# Reading mutations in a minibinder against a diatom HMG box protein

The target is an HMG box domain-containing protein from the diatom Chaetoceros debilis, and the sequence here may be just one domain of it. Its binding site combines helices and loops near the start of the chain with a helical stretch near the end, mixing aromatic, aliphatic and charged side chains.

Target sequence: MSTEFNDGEKPLRNMSAYFIFSAEERPKLRLEFPNMSFREGADRISARFQALTPTQREKYTKMSQLEMERYIRETLEWKNAQLDKERYKWESLEWKNEIERLILLIGASFC

Starting binder, 73 residues in four helices: SLEEYLEPIYRHFDRYYQTGDKKYLEKALEALRKVMREASWDEYDFAYHEVAEIMWEIKGNPGAPEEFRRRNQ

Predicted structure:
């Protein structure tokens, strides 16, 4: 049984179909509307996502399903590794700070 | 509410574009930490992904604050 998944780091959060779409759309919106505020960008992305036909949305739904399956698998592996190692301090502030650090890493890795 | 949590986040990022001052990036991340401490998991999940998307844009366009200010003169 492989446990090569990083023993000290939590799995990266899965992305919903909306946020997969948003990652593709936001650069386009900035080119179209260079001066828009970030709130205006979010509103425009939401409107464009709601306007997708079911066929168009299927691409993002399938990508999200694959991400959910990866997230579930890796989360279970991570939790089993934590239970095996020690107990377990992850209910603590350290756990919340670690999640925050992973937030930044996910943002950085989408380049 | 989610809107109330997101408003300061968006405001800090907009101020980063208006000024070029990285302290506003730190303030946006601190506002996200407040969401983590106080909001539901679903609210945090949404705010987290919004911040990640915006930080991605910012890191890919380091000259954007100067360009933004030039366009808005």
């Amino acid at each position: 049984m492989s446990t090569e998944f990083n023993d000290g780091e939590k799995p990266l959060r899965n992305m919903s179909a909306y946020f997969i779409f948003s990652a593709e759309e936001r650069p386009k919106l900035r080119l179209e509307f260079p001066n828009m505020s970030f709130r205006e960008g979010a509103d425009r992305i939401s409107a464009r996502f709601q306007a997708l036909t079911p066929t168009q949305r299927e691409k993002y739904t399938k990508m999200s399903q694959l991400e959910m399956e990866r997230y579930i698998r890796e989360t279970l592996e991570w939790k089993n590794a934590q239970l095996d190692k020690e107990r377990y301090k992850w209910e603590s502030l350290e756990w919340k700070n670690e999640i925050e650090r992973l937030i930044l890493l996910i943002g950085a890795s989408f380049c | 509410s989610l809107e109330e949590y997101l408003e300061p986040i968006y405001r800090h990022f907009d101020r980063y574009y208006q000024t070029g001052d990285k302290k506003y990036l730190e303030k946006a991340l601190e506002a996200l930490r407040k969401v983590m401490r106080e909001a539901s998991w679903d609210e945090y999940d949404f705010a987290y992904h919004e911040v990640a998307e915006i930080m991605w844009e910012i890191k890919g366009n380091p000259g954007a604050p100067e360009e933004f200010r030039r366009r808005n003169q």

All structures and binding outcomes here come from computed models of the interface, and none has been checked by experiment. Each mutant is made from, and compared with, the parent, meaning the best design so far. Target residues are identified as such, and all others belong to the binder.

## 1. F46Y and E50D

What happens when helix 3 gains a hydroxyl and has an acid shortened? Phe46 rests against target Tyr18 and Phe19, while Glu50 touches target Phe19 and forms a salt bridge with target Arg26.

Predicted affinity decreases, and the parent stays. The mutant has no reliable modelled pose, and the effects of the two mutations cannot be separated here.

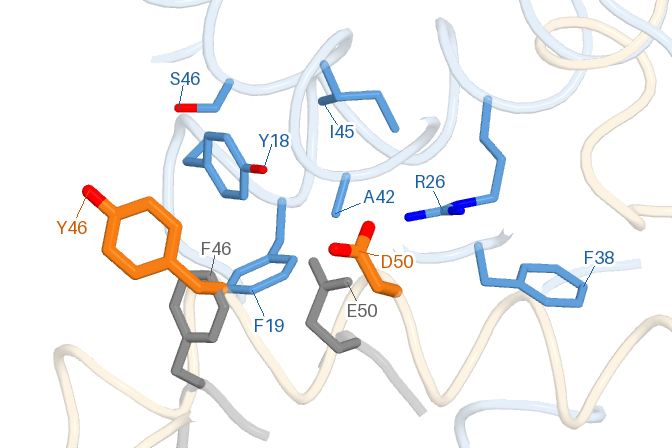
F46Y and E50D are overlaid on the parent's pose near target Tyr18, Phe19 and Arg26, with old side chains gray, new ones orange and target residues blue. These views use one predicted model apiece and draw its polar contacts as dashes; the text goes by what most predictions agree on, which may be fewer bonds.

## 2. I54V and K59W

How does helix 3 respond to one smaller and one bulkier side chain? Ile54 contacts target Phe38, whereas Lys59 has no consistent partner.

The pair is predicted to destabilize the complex and is dropped. Its placement is uncertain. Valine may leave a gap beside the target's ring, but the tryptophan could also be responsible.

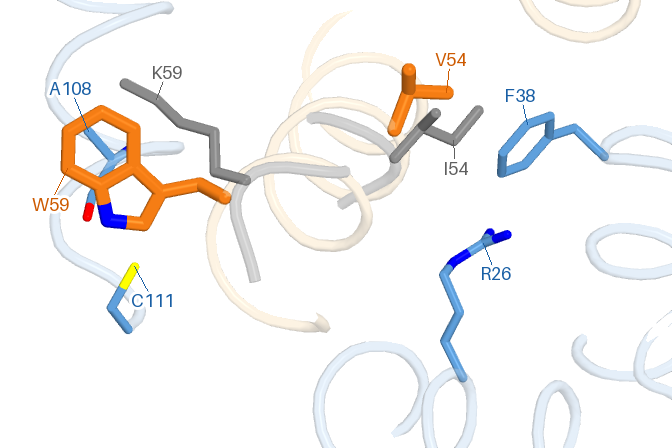
I54V and K59W are superimposed on the parent's pose, with target Arg26, Phe38, Ala108 and Cys111.

## 3. H49E and W56Y

What follows from trading two rings on helix 3 for an acid and a tyrosine? His49 lies against target Phe19, and Trp56 against target Ser109.

Together the mutations are predicted to diminish binding, so neither is kept. No dependable pose emerges. A carboxylate may suit an aromatic neighbor poorly, though the smaller ring at position 56 could matter too.

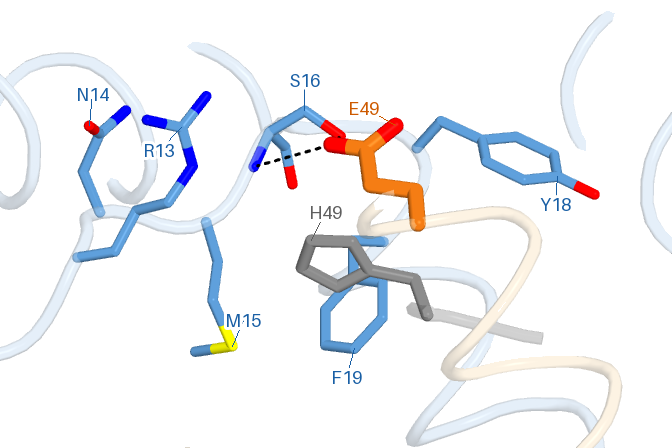
H49E is shown with target Arg13, Met15, Tyr18 and Phe19.

## 4. F13Y

Does one added hydroxyl matter on helix 1? Phe13 sits against target Phe38.

Predicted affinity falls, and phenylalanine stays. The mutant's contacts cannot be read with confidence, but a plausible cost is burying a polar group without a hydrogen-bond partner.

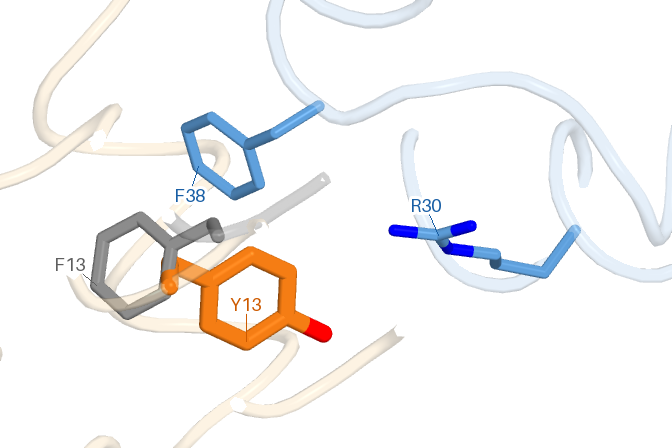
F13Y appears beside target Arg30 and Phe38.

## 5. Y10S and E53G

What is the effect of shrinking side chains on two helices? Tyr10 on helix 1 touches target Phe38, Arg39 and Ala42. Glu53 on helix 3 contacts target Ala23 and hydrogen-bonds to its backbone.

This combination is predicted to destabilize the complex and is set aside. The model leaves the pose unresolved. Serine offers little packing surface and glycine tends to loosen helices, so either could contribute.

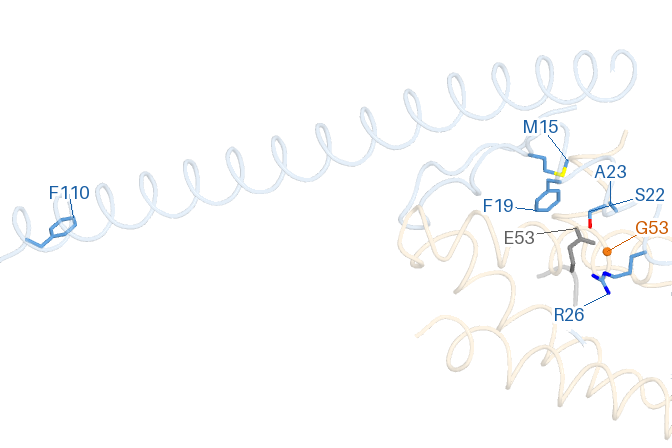
E53G is drawn with target Phe19, Ser22, Ala23 and Arg26.

## 6. Y48K

How does lysine compare with tyrosine on helix 3? Tyr48 leans on target Arg13 and Ile106.

Predicted affinity decreases, leaving the parent in place. No trustworthy pose is available, but lysine would remove a flat packing surface and bring positive charge near an arginine.

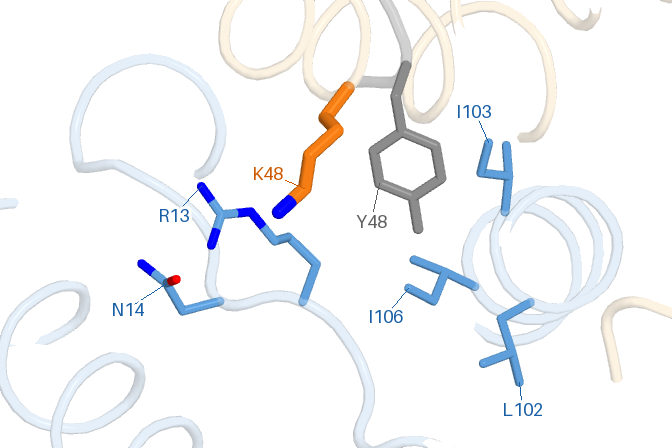
Y48K is laid over the parent's pose near target Arg13, Leu102, Ile103 and Ile106.

## 7. W41Y and F68E

What comes of replacing aromatics on helices 3 and 4? Both meet target loops, Trp41 at target Arg13 and Phe68 at target Asn35.

The mutations are predicted to diminish binding and are not retained. The binder's position becomes uncertain. Both reduce the ring surface available to the loops, but neither can be singled out.

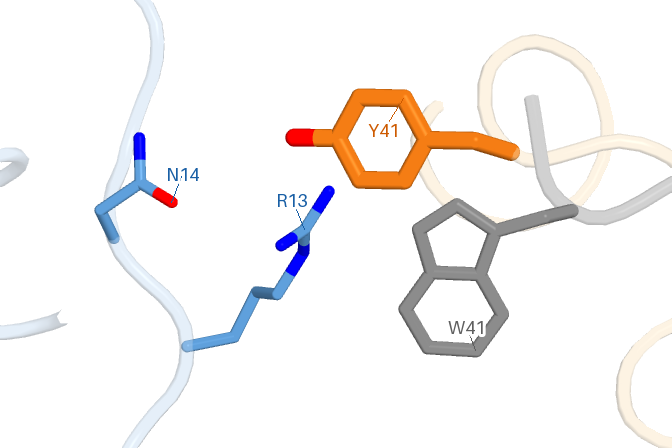
W41Y is placed on the parent's pose beside target Arg13 and Asn14.

## 8. E53T

What does a short, branched alcohol do in the middle of helix 3? Glu53 touches target Ala23 and hydrogen-bonds to its backbone.

Predicted affinity increases greatly, and this mutant becomes the parent. Thr53 nestles against target Phe19, Ser22 and Ala23 and hydrogen-bonds to target Arg26. The pose shifts, bringing Tyr17 onto target Arg30, Tyr44 onto target Arg13 and Ile54 onto target Arg26, while Glu50 leaves target Phe19. Threonine probably lets the helices fit more closely, supplying a methyl for packing and a hydroxyl for the arginine.

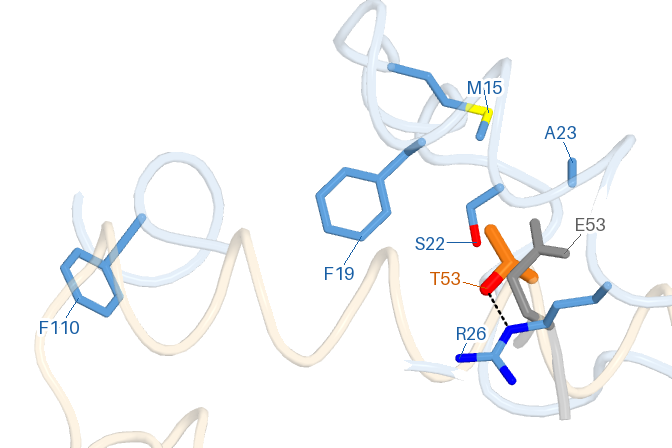
E53T is shown among target Phe19, Ser22, Ala23 and Arg26.

## 9. L25M and G60V

Do positions without a regular target contact matter? Neither Leu25 on helix 2 nor Gly60 at the end of helix 3 has one.

The pair is predicted to stabilize the complex, and both join E53T in the parent. Val60 meets target Pro27, Asn61 touches that proline and hydrogen-bonds to its backbone, and Ala64 reaches target Arg30. His49 loses a hydrogen bond to the backbone of target Asn14. Met25 still lacks a partner, so valine seems the likelier contributor, though neither is tested alone.

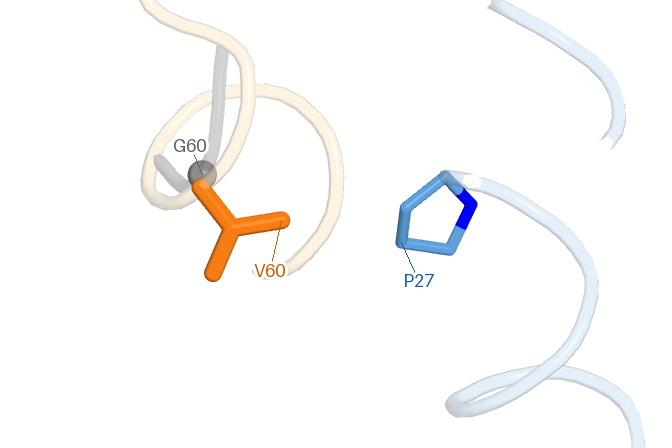
G60V appears with target Pro27, the earlier binder overlaid on the mutant's pose.

## 10. Y10W and L32I

How do a larger ring and a relocated branch fare? Tyr10 covers target Phe38, Arg39 and Ala42, while Leu32 on helix 2 only grazes target Ile99.

Predicted affinity drops, so the parent is unchanged. Trp10 keeps the same partners and Ile32 has no persistent one. Asn61 stops packing against target Pro27, and Glu67 leaves target Pro34. The bigger ring might nudge the binder, but the contacts do not settle which mutation is responsible.

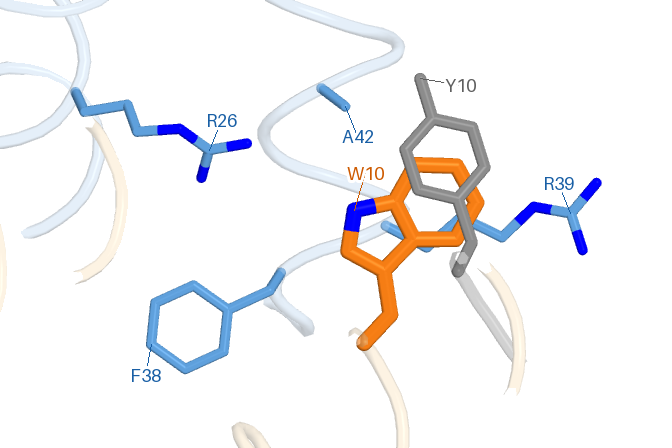
Y10W is drawn beside target Phe38, Arg39 and Ala42.

## 11. Y48H

What if position 48 carries a smaller, more polar ring? In this parent, Tyr48 spans target Arg13, Ile99 and Leu102.

Histidine is predicted to diminish binding and is not adopted. It keeps the two aliphatic partners but loses the arginine, suggesting too short a reach. Farther away, Asn61 parts from target Pro27 and Ala64 from target Arg30.

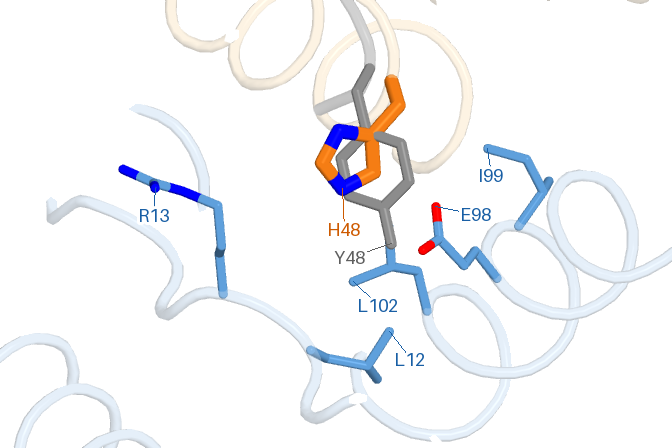
Y48H appears among target Arg13, Ile99 and Leu102.

## 12. M36W

What does a large aromatic do on helix 2? Met36 makes no lasting contact with the target.

Predicted affinity is essentially unchanged, and the parent stays. Trp36 reaches target Trp90, Leu32 meets target Trp95, Glu57 touches target Pro27, and Trp56 hydrogen-bonds to the backbone of target Ala23. Why these additions bring no net benefit is unclear.

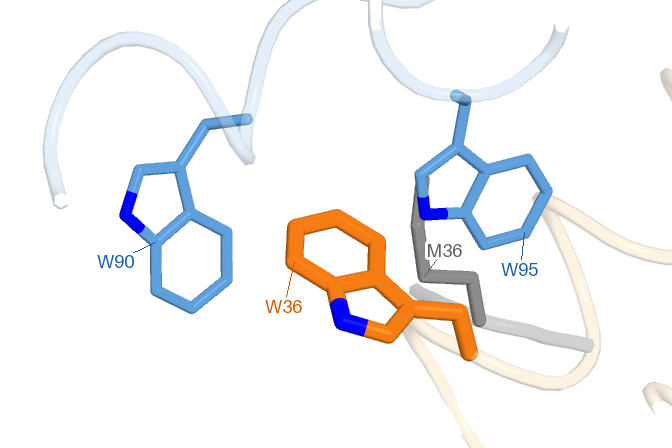
M36W is shown with target Trp90 and Trp95.

## 13. E50I and I54V

How does helix 3 take an acid turned hydrophobic and a trimmed neighbor? Glu50 forms a salt bridge with target Arg26, and Ile54 touches that arginine and target Phe38.

The pair is predicted to destabilize the complex severely and is discarded. No convincing pose remains. Isoleucine cannot make the salt bridge, and valine may reduce packing around the same arginine.

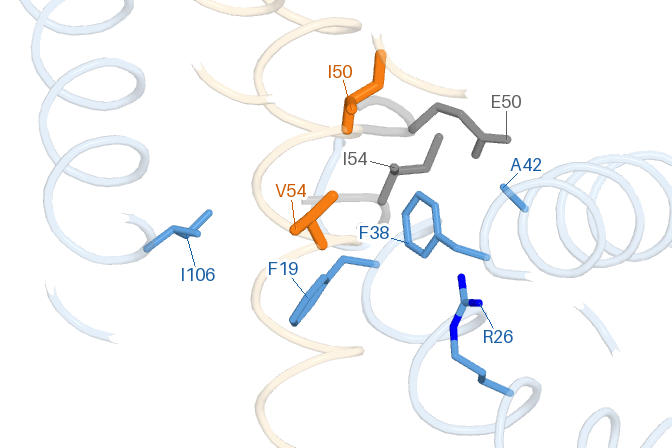
E50I and I54V are drawn near target Phe19, Arg26 and Phe38.

## 14. Y48M

How does a flexible hydrophobic chain compare with a ring? Tyr48 lies across target Arg13, Ile99 and Leu102.

Predicted affinity decreases, and tyrosine is retained. Met48 keeps those partners and adds target Glu98, to which Tyr44 now hydrogen-bonds, while His49 reaches target Leu102. However, Phe46 loses target Tyr18 and Asn61 loses target Pro27. Taken with lysine and histidine, this suggests that a broad, rigid ring matters as well as reach.

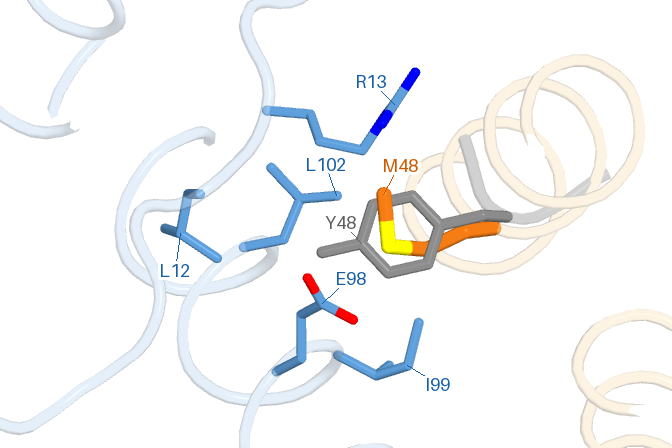
Y48M appears with target Arg13, Glu98, Ile99 and Leu102.

## 15. F46L

What changes when position 46 is aliphatic? Phe46 on helix 3 sits against target Tyr18 and Phe19.

Leucine is predicted to diminish binding, so the parent stands. Leu46 holds only target Phe19, while Asn61 separates from target Pro27 and Ala64 from target Arg30. A phenyl ring probably covers the target's aromatic pair more fully.

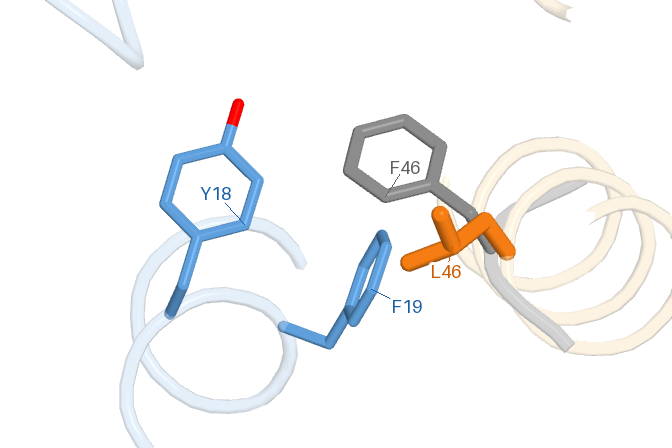
F46L is shown beside target Tyr18 and Phe19.

## 16. E3Q and E57Q

What happens when two acids become amides? Glu3 on helix 1 forms a salt bridge with target Arg39. Glu57 on helix 3 forms one with target Arg30 and also lies against target Arg26.

Predicted affinity declines, and both glutamates stay. Hydrogen bonds replace the salt bridges, Gln57 adds target Pro27 and Phe38, and Trp56 bonds to the backbone of target Ala23. Phe46, Asn61 and Ala64 each lose some packing. Charge pairing seems to outweigh the additions, though each acid's share is unknown.

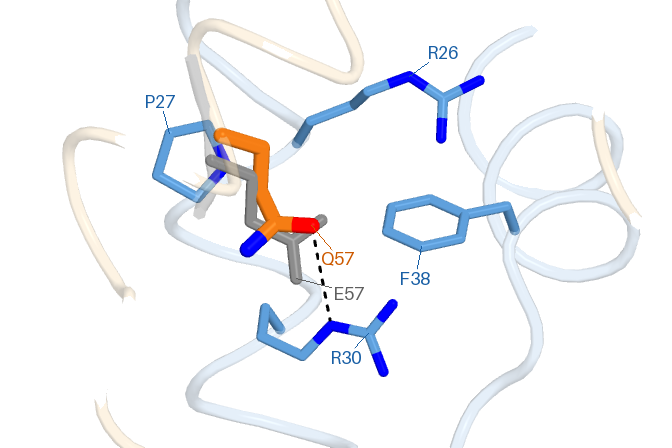
E57Q is drawn with target Arg26, Pro27, Arg30 and Phe38.

## 17. Y10V

How does a small, branched side chain behave on helix 1? Tyr10 stretches over target Phe38, Arg39 and Ala42.

Predicted affinity decreases sharply, and the mutation is dropped. The binder cannot be placed reliably. Valine is probably too short to cover this patch, and it is also a modest helix former.

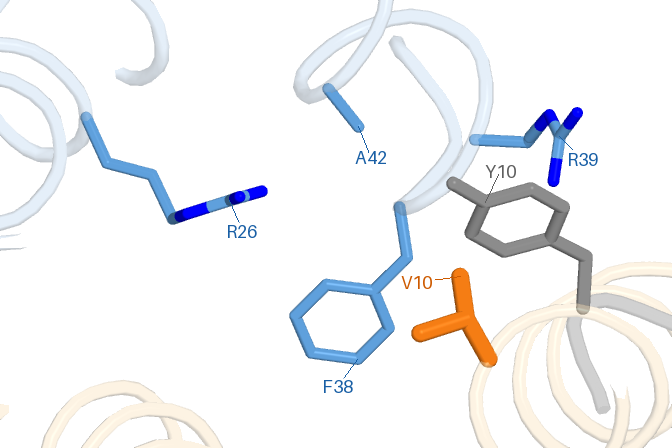
Y10V appears near target Phe38, Arg39 and Ala42.

## 18. D14F and F46Q

What if helix 1 gains a ring while helix 3 gives one up? Asp14 touches target Ser37 and hydrogen-bonds to the backbone of target Phe38. Phe46 contacts target Tyr18 and Phe19.

The mutations are predicted to diminish binding greatly, and neither is carried forward. No clear pose is found. Phenylalanine cannot replace the aspartate's hydrogen bond, and glutamine removes aromatic packing, so both may contribute.

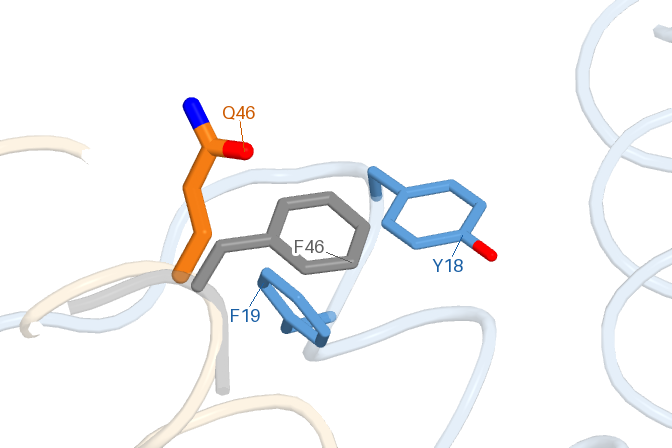
F46Q is overlaid on the parent's pose beside target Tyr18 and Phe19.

## 19. E50D

Does length matter when charge is preserved? Glu50 on helix 3 pairs with target Arg26.

Removing one methylene is predicted to destabilize the complex severely, and the parent remains. Without a credible pose the reason is an inference, but aspartate likely cannot reach the arginine with suitable geometry. It may also have contributed in mutant 1, although that parent differs.

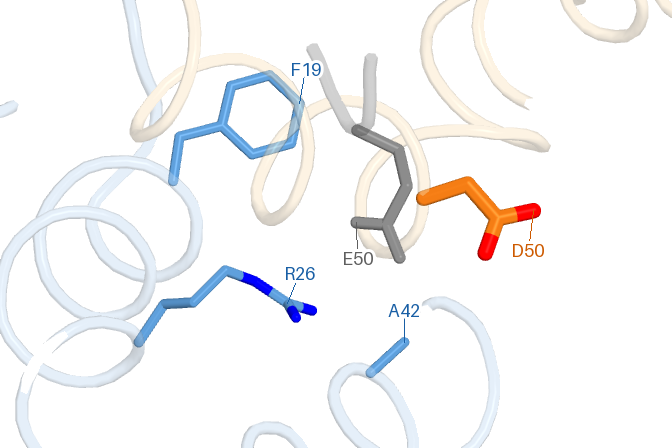
E50D is shown with target Phe19, Arg26 and Ala42.

## What the predictions favor

The best design is mutant 9, which carries L25M, E53T and G60V. Together these mutations are predicted to boost binding far above the starting level.

Final sequence: SLEEYLEPIYRHFDRYYQTGDKKYMEKALEALRKVMREASWDEYDFAYHEVATIMWEIKVNPGAPEEFRRRNQ

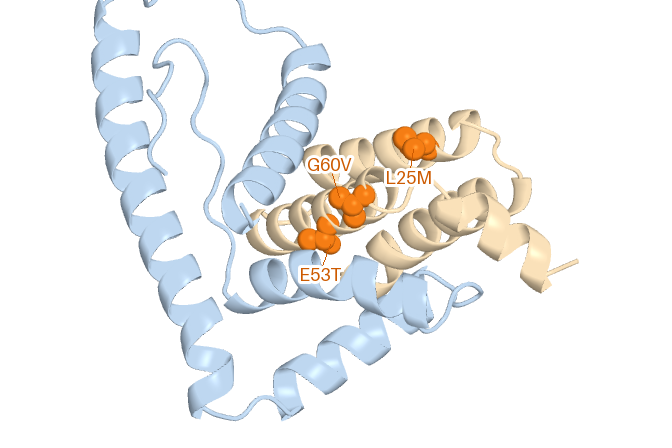
The whole final complex has the target in pale blue and the binder in pale orange, with side chains that differ from the start as orange spheres.

Helix 3 carries much of the modelled interface. Around target Arg26, the predictions favor a compact threonine at 53 and a full-length glutamate at 50, with Ile54 packing alongside. They prefer phenylalanine at 46 against target Tyr18 and Phe19, and tyrosine at 48 between target Arg13 and the hydrophobic target residues Ile99 and Leu102. Val60, favored together with Met25, extends the interface to target Pro27.

Helix 1 surrounds target Phe38. Tyrosine is favored at 10 and phenylalanine at 13, while Asp14 supplies a hydrogen bond to the target's backbone. Acids at 3 and 57, facing target Arg39 and Arg30, are jointly preferred to amides.

The predictions argue most strongly against shortening Glu50 or cutting Tyr10 down to valine. They also discourage a hydroxyl at 13, leucine at 46, and smaller or more flexible side chains at 48. Extra contacts alone, as with Trp36, need not help. What they favor on this target is rings sized to its packing surfaces and acids long enough to reach its arginines.